Designing a minibinder against chemotaxis protein CheX

The target is chemotaxis protein CheX from Oligoflexus.

Target sequence: MAIERASLVLESLSALNEAVQDTLETLTYKEALPVDAASIASLRAPYYITTVAVNRPYTGVIRLKIGRDLAIGLVGSMLGSPQPIEEAWVHDGLSELVNTIGGRILAHLVDAYSSFDLGIPETLFVEKEAGPAEGVLIRQIYAVDESSIELELEFKKARAA

Starting binder sequence: MPEPIEFKTPEEVLAFARENYPAESAFMRRLYDEIEKKGLGEPQMRRLARMLRILANEFMPRRQ

Predicted complex (target, then binder):
Amino acid sequence: MAIERASLVLESLSALNEAVQDTLETLTYKEALPVDAASIASLRAPYYITTVAVNRPYTGVIRLKIGRDLAIGLVGSMLGSPQPIEEAWVHDGLSELVNTIGGRILAHLVDAYSSFDLGIPETLFVEKEAGPAEGVLIRQIYAVDESSIELELEFKKARAA
Amino acid sequence: MPEPIEFKTPEEVLAFARENYPAESAFMRRLYDEIEKKGLGEPQMRRLARMLRILANEFMPRRQ
């Protein structure tokens, strides 16, 4: 149990780091640097939260948390357009960012001949902190520009039906 | 296995998006609509092509 969980955590963290770094580089031309959570404050509301369900190989959620100013900057880079960026573009851009990150994570975690099942991302703006989620397998903070983003991998059901 | 997709021109990217990915991503759908309507510049076309290339080549064959 503990050895199996530790192996899953290590493999998932590696997949997550690679997916985040590759996606930000290719879509936004930004560098994402993993940072020790003890050395940087967790992102506080208000922020955008983007979630996507994972249905296979496990049942869970991939979650991105990002402040408004950085979100606008990243989506602007994805568009190659000057600011200001309309809210709809931010929502859709963040959803596409997580779609790509999620796809890369799952492609890394399943073997080359297996498929995966990733839902459709949804983005919300959160005004007020709801408290910590349970079942989070990995929480990772990345420095991006002068700010940060937070990624979480969560199990909703440890053994999906 | 599907073969990797290569786009040589921005026009190929738009044609592929219209035929294969119009509903795949709200962002990409919005982007190519804006390109078609307003003629967003070369940078936006390159970004659309990059996103479609990632989607089509890196994980779409394995995504359910």

All structures and outcomes here are computed rather than measured, with each change in binding reflecting how a structure prediction model scores that variant's interface.

What does p.Gln64Arg, at the binder's last residue, do to the complex? Predicted affinity is essentially unchanged. Gln64 rests against target Arg56 and Asp117 and hydrogen bonds to Ser115. Arginine exchanges these contacts for a salt bridge with Asp117, while keeping the backbone hydrogen bond to target Phe116. The gains and losses seem to cancel, and the starting design is retained.

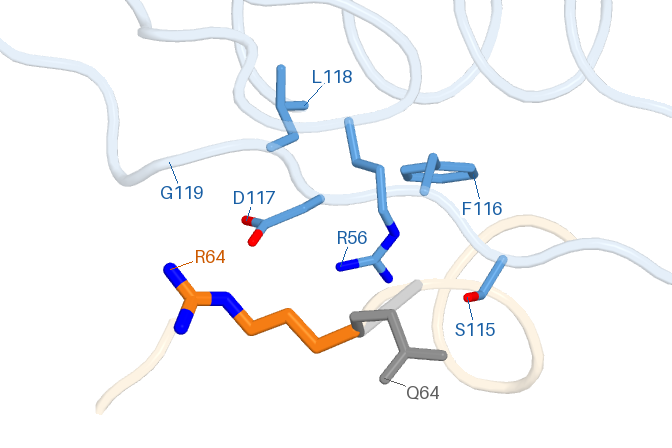
The p.Gln64Arg site, with the old side chain gray, the new one orange, and target residues including Arg56, Ser115, Phe116 and Asp117 blue. Each close-up shows one of several predicted models, with close polar atoms joined by dashes; the text counts only contacts that most of the models share.

How does p.Gln44Leu, in the binder's third helix, compare with the starting design? It is inferior by the score. Gln44 hydrogen bonds to the backbone of target Leu79, which a leucine side chain cannot do. The candidate has no reliable placement on the target, so the importance of that bond is an inference.

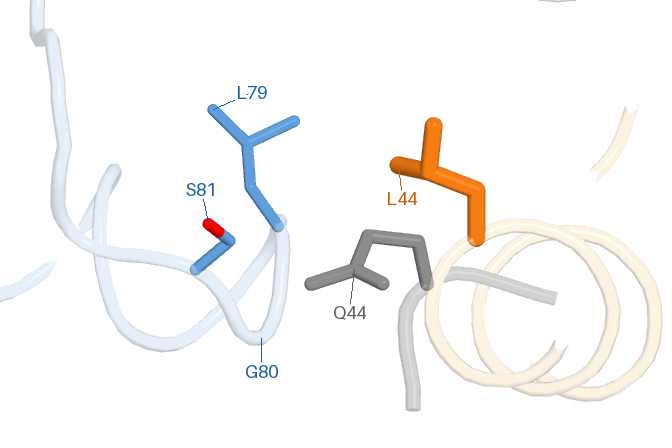
Binder replacement p.Gln44Leu beside target Leu79, Gly80 and Ser81.

What follows from p.Ser25Lys, in the loop before the binder's second helix? Predicted affinity falls. Ser25 hydrogen bonds to target Glu96. Lysine could in principle pair with that acid, but the model finds no convincing bound arrangement. A long, flexible side chain may be a poor substitute for a small hydroxyl held close to the backbone.

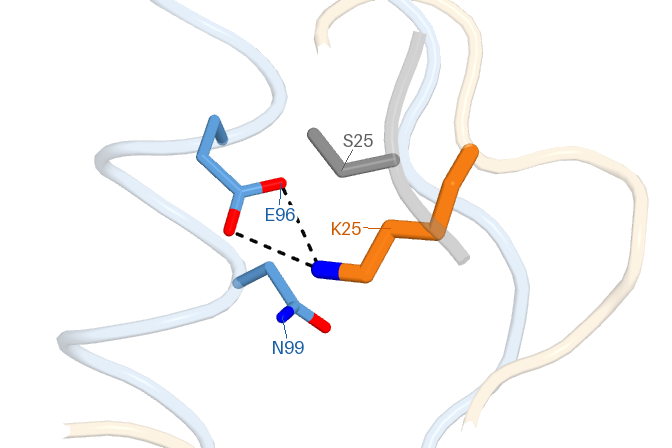
Binder replacement p.Ser25Lys with target Glu96 and Asn99.

How does the interface respond to p.Arg47Gly, in the third helix? The modelled interface deteriorates. Binder Arg47 lies against target Tyr29, Met78, Leu79 and Gly80 and hydrogen bonds to the backbone of Ser77. Glycine has no side chain to do either job and also tends to loosen helices. Either effect could contribute, though the candidate's position is too uncertain to tell.

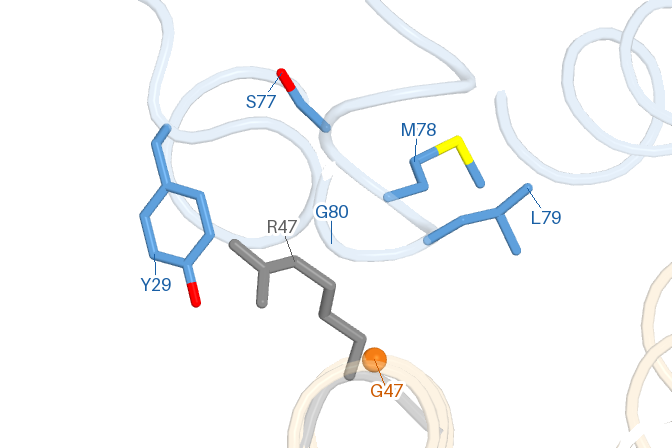
Binder replacement p.Arg47Gly with target Tyr29 and Ser77 through Gly80.

What about p.Arg47Asp at the same position? It is predicted to destabilize the complex, and no dependable binding geometry emerges. Aspartate is much shorter than arginine and oppositely charged. It probably can neither span the target surface from Tyr29 to Gly80 nor donate a hydrogen bond to the Ser77 backbone.

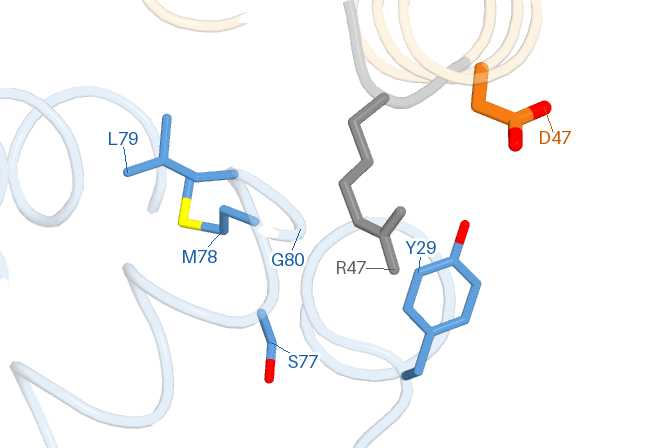
The p.Arg47Asp candidate laid onto the earlier design's pose, with target Tyr29 and Ser77 through Gly80.

What is the effect of p.Phe27Tyr, in the binder's second helix? Predicted affinity falls, leaving the starting design as the best design so far. Phe27 nestles among target Met78, Leu79, Trp89, Asp92, Gly93 and Glu96. Tyrosine adds only a hydroxyl, yet the model cannot place the candidate with confidence. The site may lack room for that group, or a partner to satisfy it.

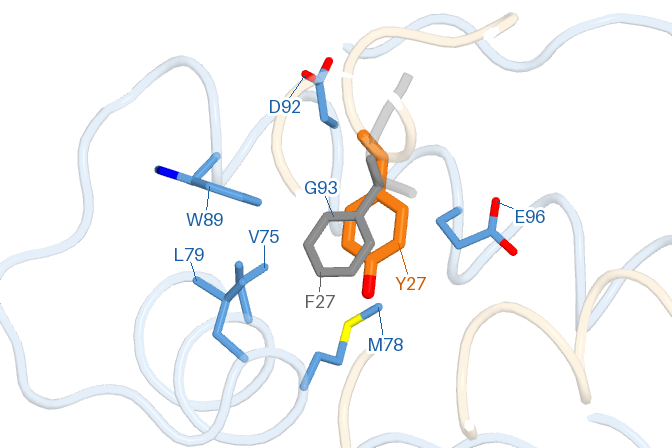
The p.Phe27Tyr candidate overlaid on the earlier pose, with target residues including Val75, Met78, Trp89 and Gly93.

How does p.Arg63Met, in the binder's tail, fare? Predicted affinity rises sharply, and this candidate becomes the best design so far. Arg63 hydrogen bonds to target Asn99 and the backbones of Leu118 and Gly119, and leans on Phe116 and Leu118. Methionine keeps only the contact with Phe116. An uncharged side chain may sit more comfortably by that aromatic ring, but the contacts alone do not explain so large a gain.

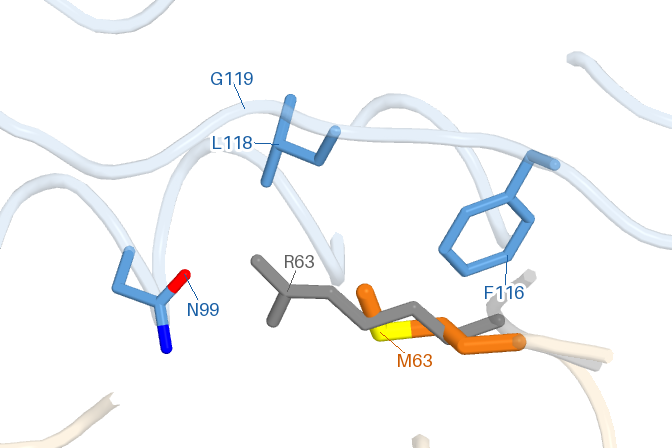
Binder replacement p.Arg63Met with target Asn99, Phe116, Leu118 and Gly119.

With Met63 carried forward, what does p.Arg47His do? The modelled interface deteriorates badly, and the binder's placement becomes uncertain. Histidine is shorter and stiffer than arginine and usually neutral. It may be unable to reproduce arginine's combination of packing from target Tyr29 to Gly80 and bonding to the Ser77 backbone.

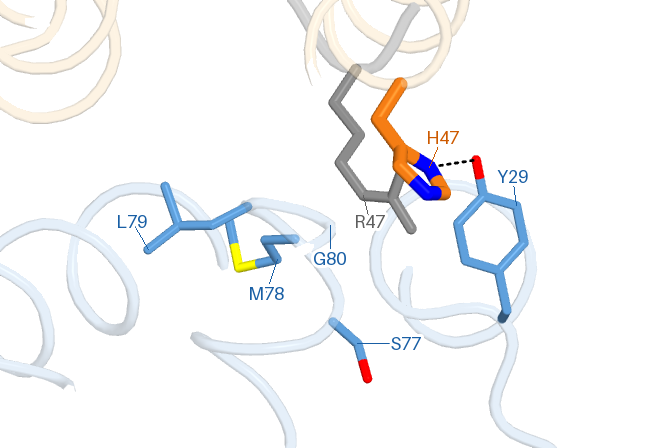
Binder replacement p.Arg47His with target Tyr29 and Ser77 through Gly80.

What happens with p.Phe59Glu, late in the third helix? The candidate is far inferior by the score. Binder Phe59 covers target Thr100, Gly103 and Arg104, a stretch of helix where glycine leaves room for a flat ring. Glutamate might seem a partner for Arg104, but no trustworthy complex results. This patch appears to prefer a broad nonpolar face to a charge.

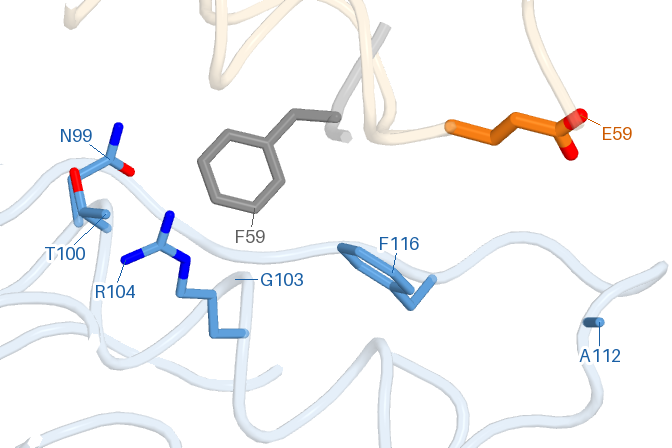
The p.Phe59Glu candidate overlaid on the earlier pose, with target residues including Thr100, Gly103, Arg104 and Phe116.

How does p.Phe27Gln compare with the best design so far? It is predicted to destabilize the complex greatly. The ring that sits against target Met78, Leu79 and Trp89 gives way to a polar amide, and the bound arrangement is left unresolved. Together with the tyrosine result, this suggests a site suited to phenylalanine's shape and intolerant of added polarity.

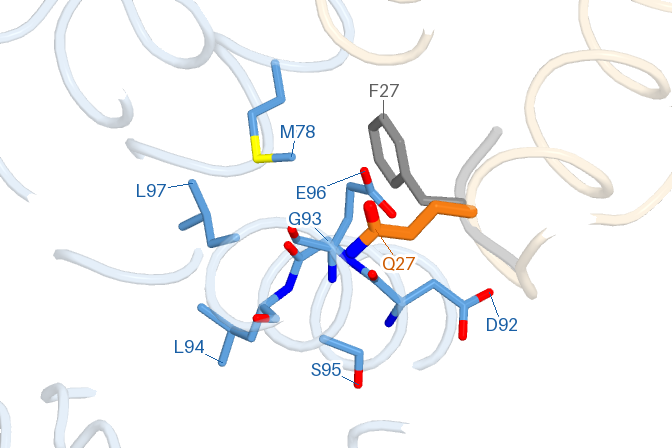
The p.Phe27Gln candidate overlaid on the earlier pose, with target Met78 and Asp92 through Leu97.

What does p.Ser25Thr do in the binder's loop? Predicted affinity falls steeply. Threonine retains a hydroxyl like the one serine offers target Glu96, but adds a methyl branch, and the model no longer settles on a way to bind. Since lysine also does poorly here, the position probably depends on small size as well as hydrogen bonding.

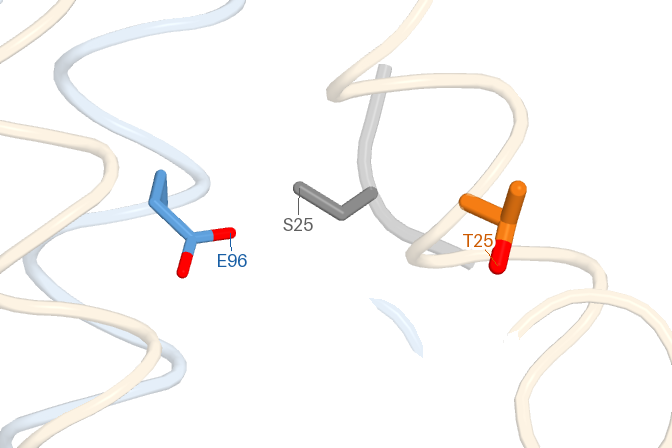
The p.Ser25Thr candidate overlaid on the earlier pose, with target Glu96.

What comes of p.Pro22Glu, in the binder's first helix? The modelled interface improves, and Glu22 joins Met63 in the best design so far. Neither proline nor glutamate makes a lasting contact with the target, although binder Met51 now touches target Glu96. The benefit may be indirect, perhaps because removing proline's constraint lets the nearby loop adjust, but the contacts do not establish a cause.

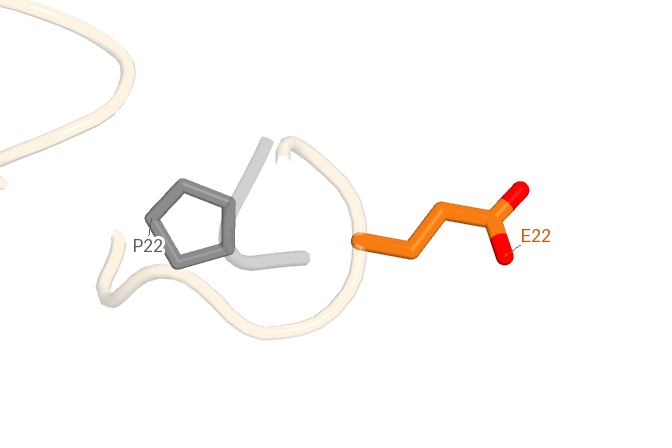
Binder replacement p.Pro22Glu, with no target residue close enough to draw.

How does p.Phe59Glu fare now that Glu22 is present? Predicted affinity again falls a long way. The replacement removes the ring lying over target Thr100, Gly103 and Arg104, and the candidate cannot be positioned reliably. A similar loss in two backgrounds strengthens the inference that this patch needs nonpolar cover.

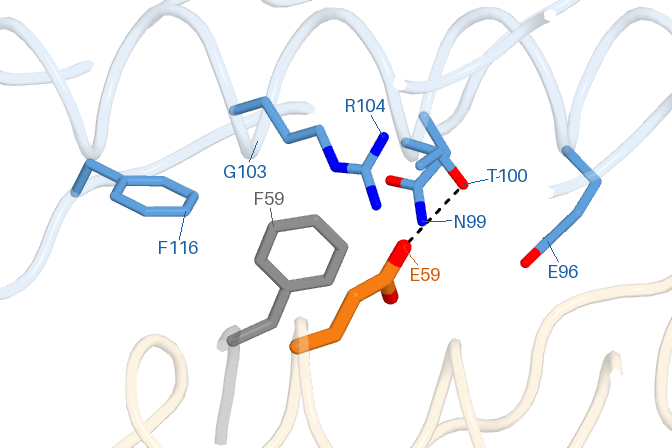
Binder replacement p.Phe59Glu with target residues including Glu96, Thr100, Gly103 and Arg104.

And p.Arg47His in this same background? It is inferior by the score, though by a smaller margin than before. This time the contacts can be read: histidine still meets target Tyr29, Met78 and Leu79, but misses Gly80 and hydrogen bonds to the backbone of Met78 instead of Ser77. Binder Arg50 also loses its packing against target Thr26. Arginine's reach, and perhaps its charge, would explain its advantage over glycine, aspartate and histidine alike.

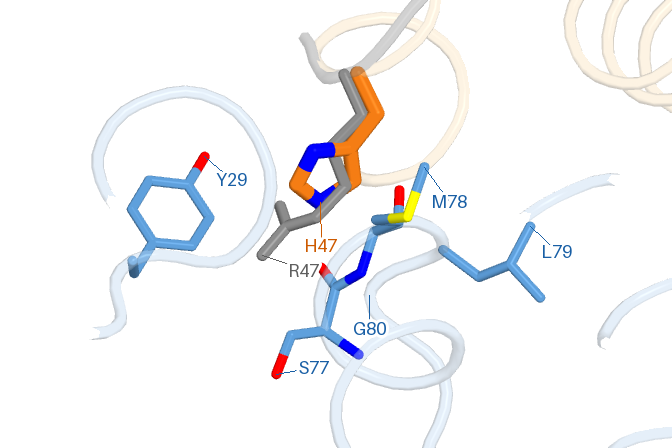
Binder replacement p.Arg47His beside target Tyr29, Ser77, Met78, Leu79 and Gly80.

What is the result of p.Glu58Pro, in the third helix? It is predicted to destabilize the complex severely. Binder Glu58 forms a salt bridge with target Arg104. Proline removes the charge and can also disrupt a helix, since it has no backbone amide hydrogen. The model offers no credible complex, and this candidate alone cannot separate the two effects.

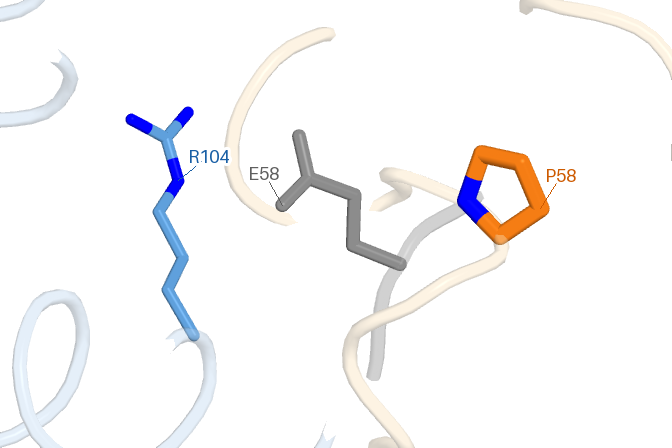
Binder replacement p.Glu58Pro with target Arg104.

Where does p.Ala49Asn, in the same helix, leave the design? It is about level by the score and is not carried forward. Neither residue consistently touches the target. Elsewhere, binder Arg50 loses its hydrogen bond to the target Thr26 backbone, and binder Met51 leaves target Glu96. Those contacts appear dispensable here, which cautions against crediting Met51 for the gain from p.Pro22Glu.

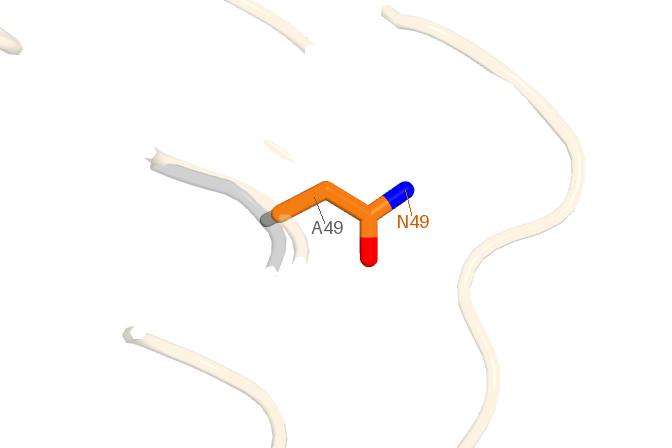
Binder replacement p.Ala49Asn, with no target residue near enough to show.

What does p.Glu24Leu, in the loop beside binder Ser25, bring? Predicted affinity holds roughly steady, so the best design so far keeps Glu24. Neither side chain engages the target persistently, which may be why exchanging a charge for a nonpolar group matters so little. Binder Arg30 picks up a contact with target Ala88, without evident benefit.

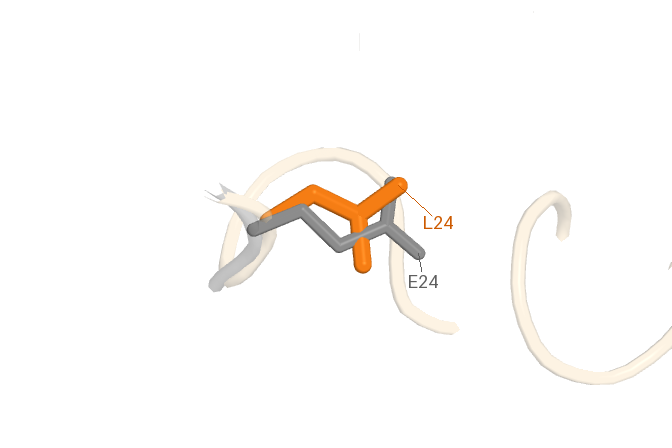
Binder replacement p.Glu24Leu, with no target residue within drawing range.

How does the complex respond to p.Glu58Met? The modelled interface deteriorates sharply, and the binding geometry becomes doubtful. Methionine is comfortable in helices but cannot make glutamate's salt bridge with target Arg104. Because methionine and proline both cause large losses, the missing charge pair is the simplest shared explanation.

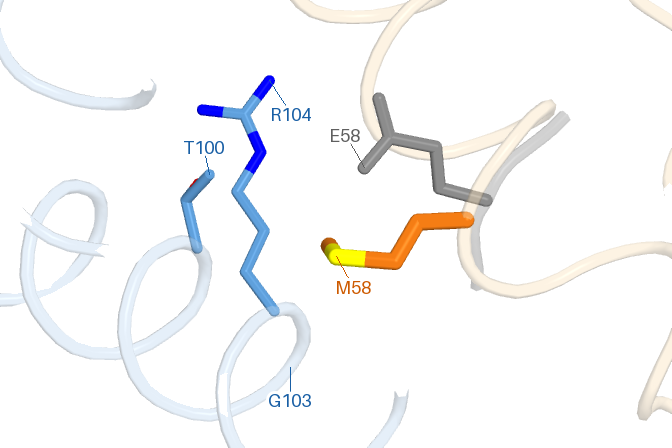
Binder replacement p.Glu58Met with target Thr100, Gly103 and Arg104.

The best design overall is p.Pro22Glu/p.Arg63Met. It is far superior to the starting design by the score, and its interface is predicted with confidence.

Final binder sequence: MPEPIEFKTPEEVLAFARENYEAESAFMRRLYDEIEKKGLGEPQMRRLARMLRILANEFMPRMQ

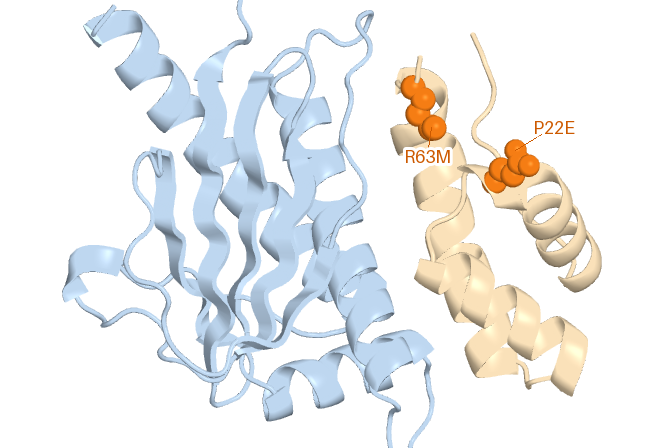
The whole final complex, with the target pale blue, the binder pale orange and the side chains of p.Pro22Glu/p.Arg63Met as orange spheres.

What, then, does CheX want from a binder? The predictions favor phenylalanine at binder position 27, against target Met78, Leu79 and Trp89, and at position 59, over target Thr100, Gly103 and Arg104. Around these rings they favor well-fitted polar partners: a small serine at 25 for target Glu96, glutamine at 44 for the backbone of target Leu79 and Gly80, a long arginine at 47 for target Tyr29 and Ser77 through Gly80, and glutamate at 58 for target Arg104. Binder Arg30 also pairs with target Asp92, and binder Arg62 engages the target loop from Val110 to Phe116, though no replacement tests either.

The predictions also favor methionine over arginine at binder position 63 and glutamate over proline at 22, although neither holds a steady target contact in the final complex. Positions 24, 49 and 64 tolerate the replacements tried. The changes to avoid, by these predictions, are adding polarity at 27 or 59, enlarging 25, shortening 47, and removing the hydrogen-bonding amide at 44 or the negative charge at 58.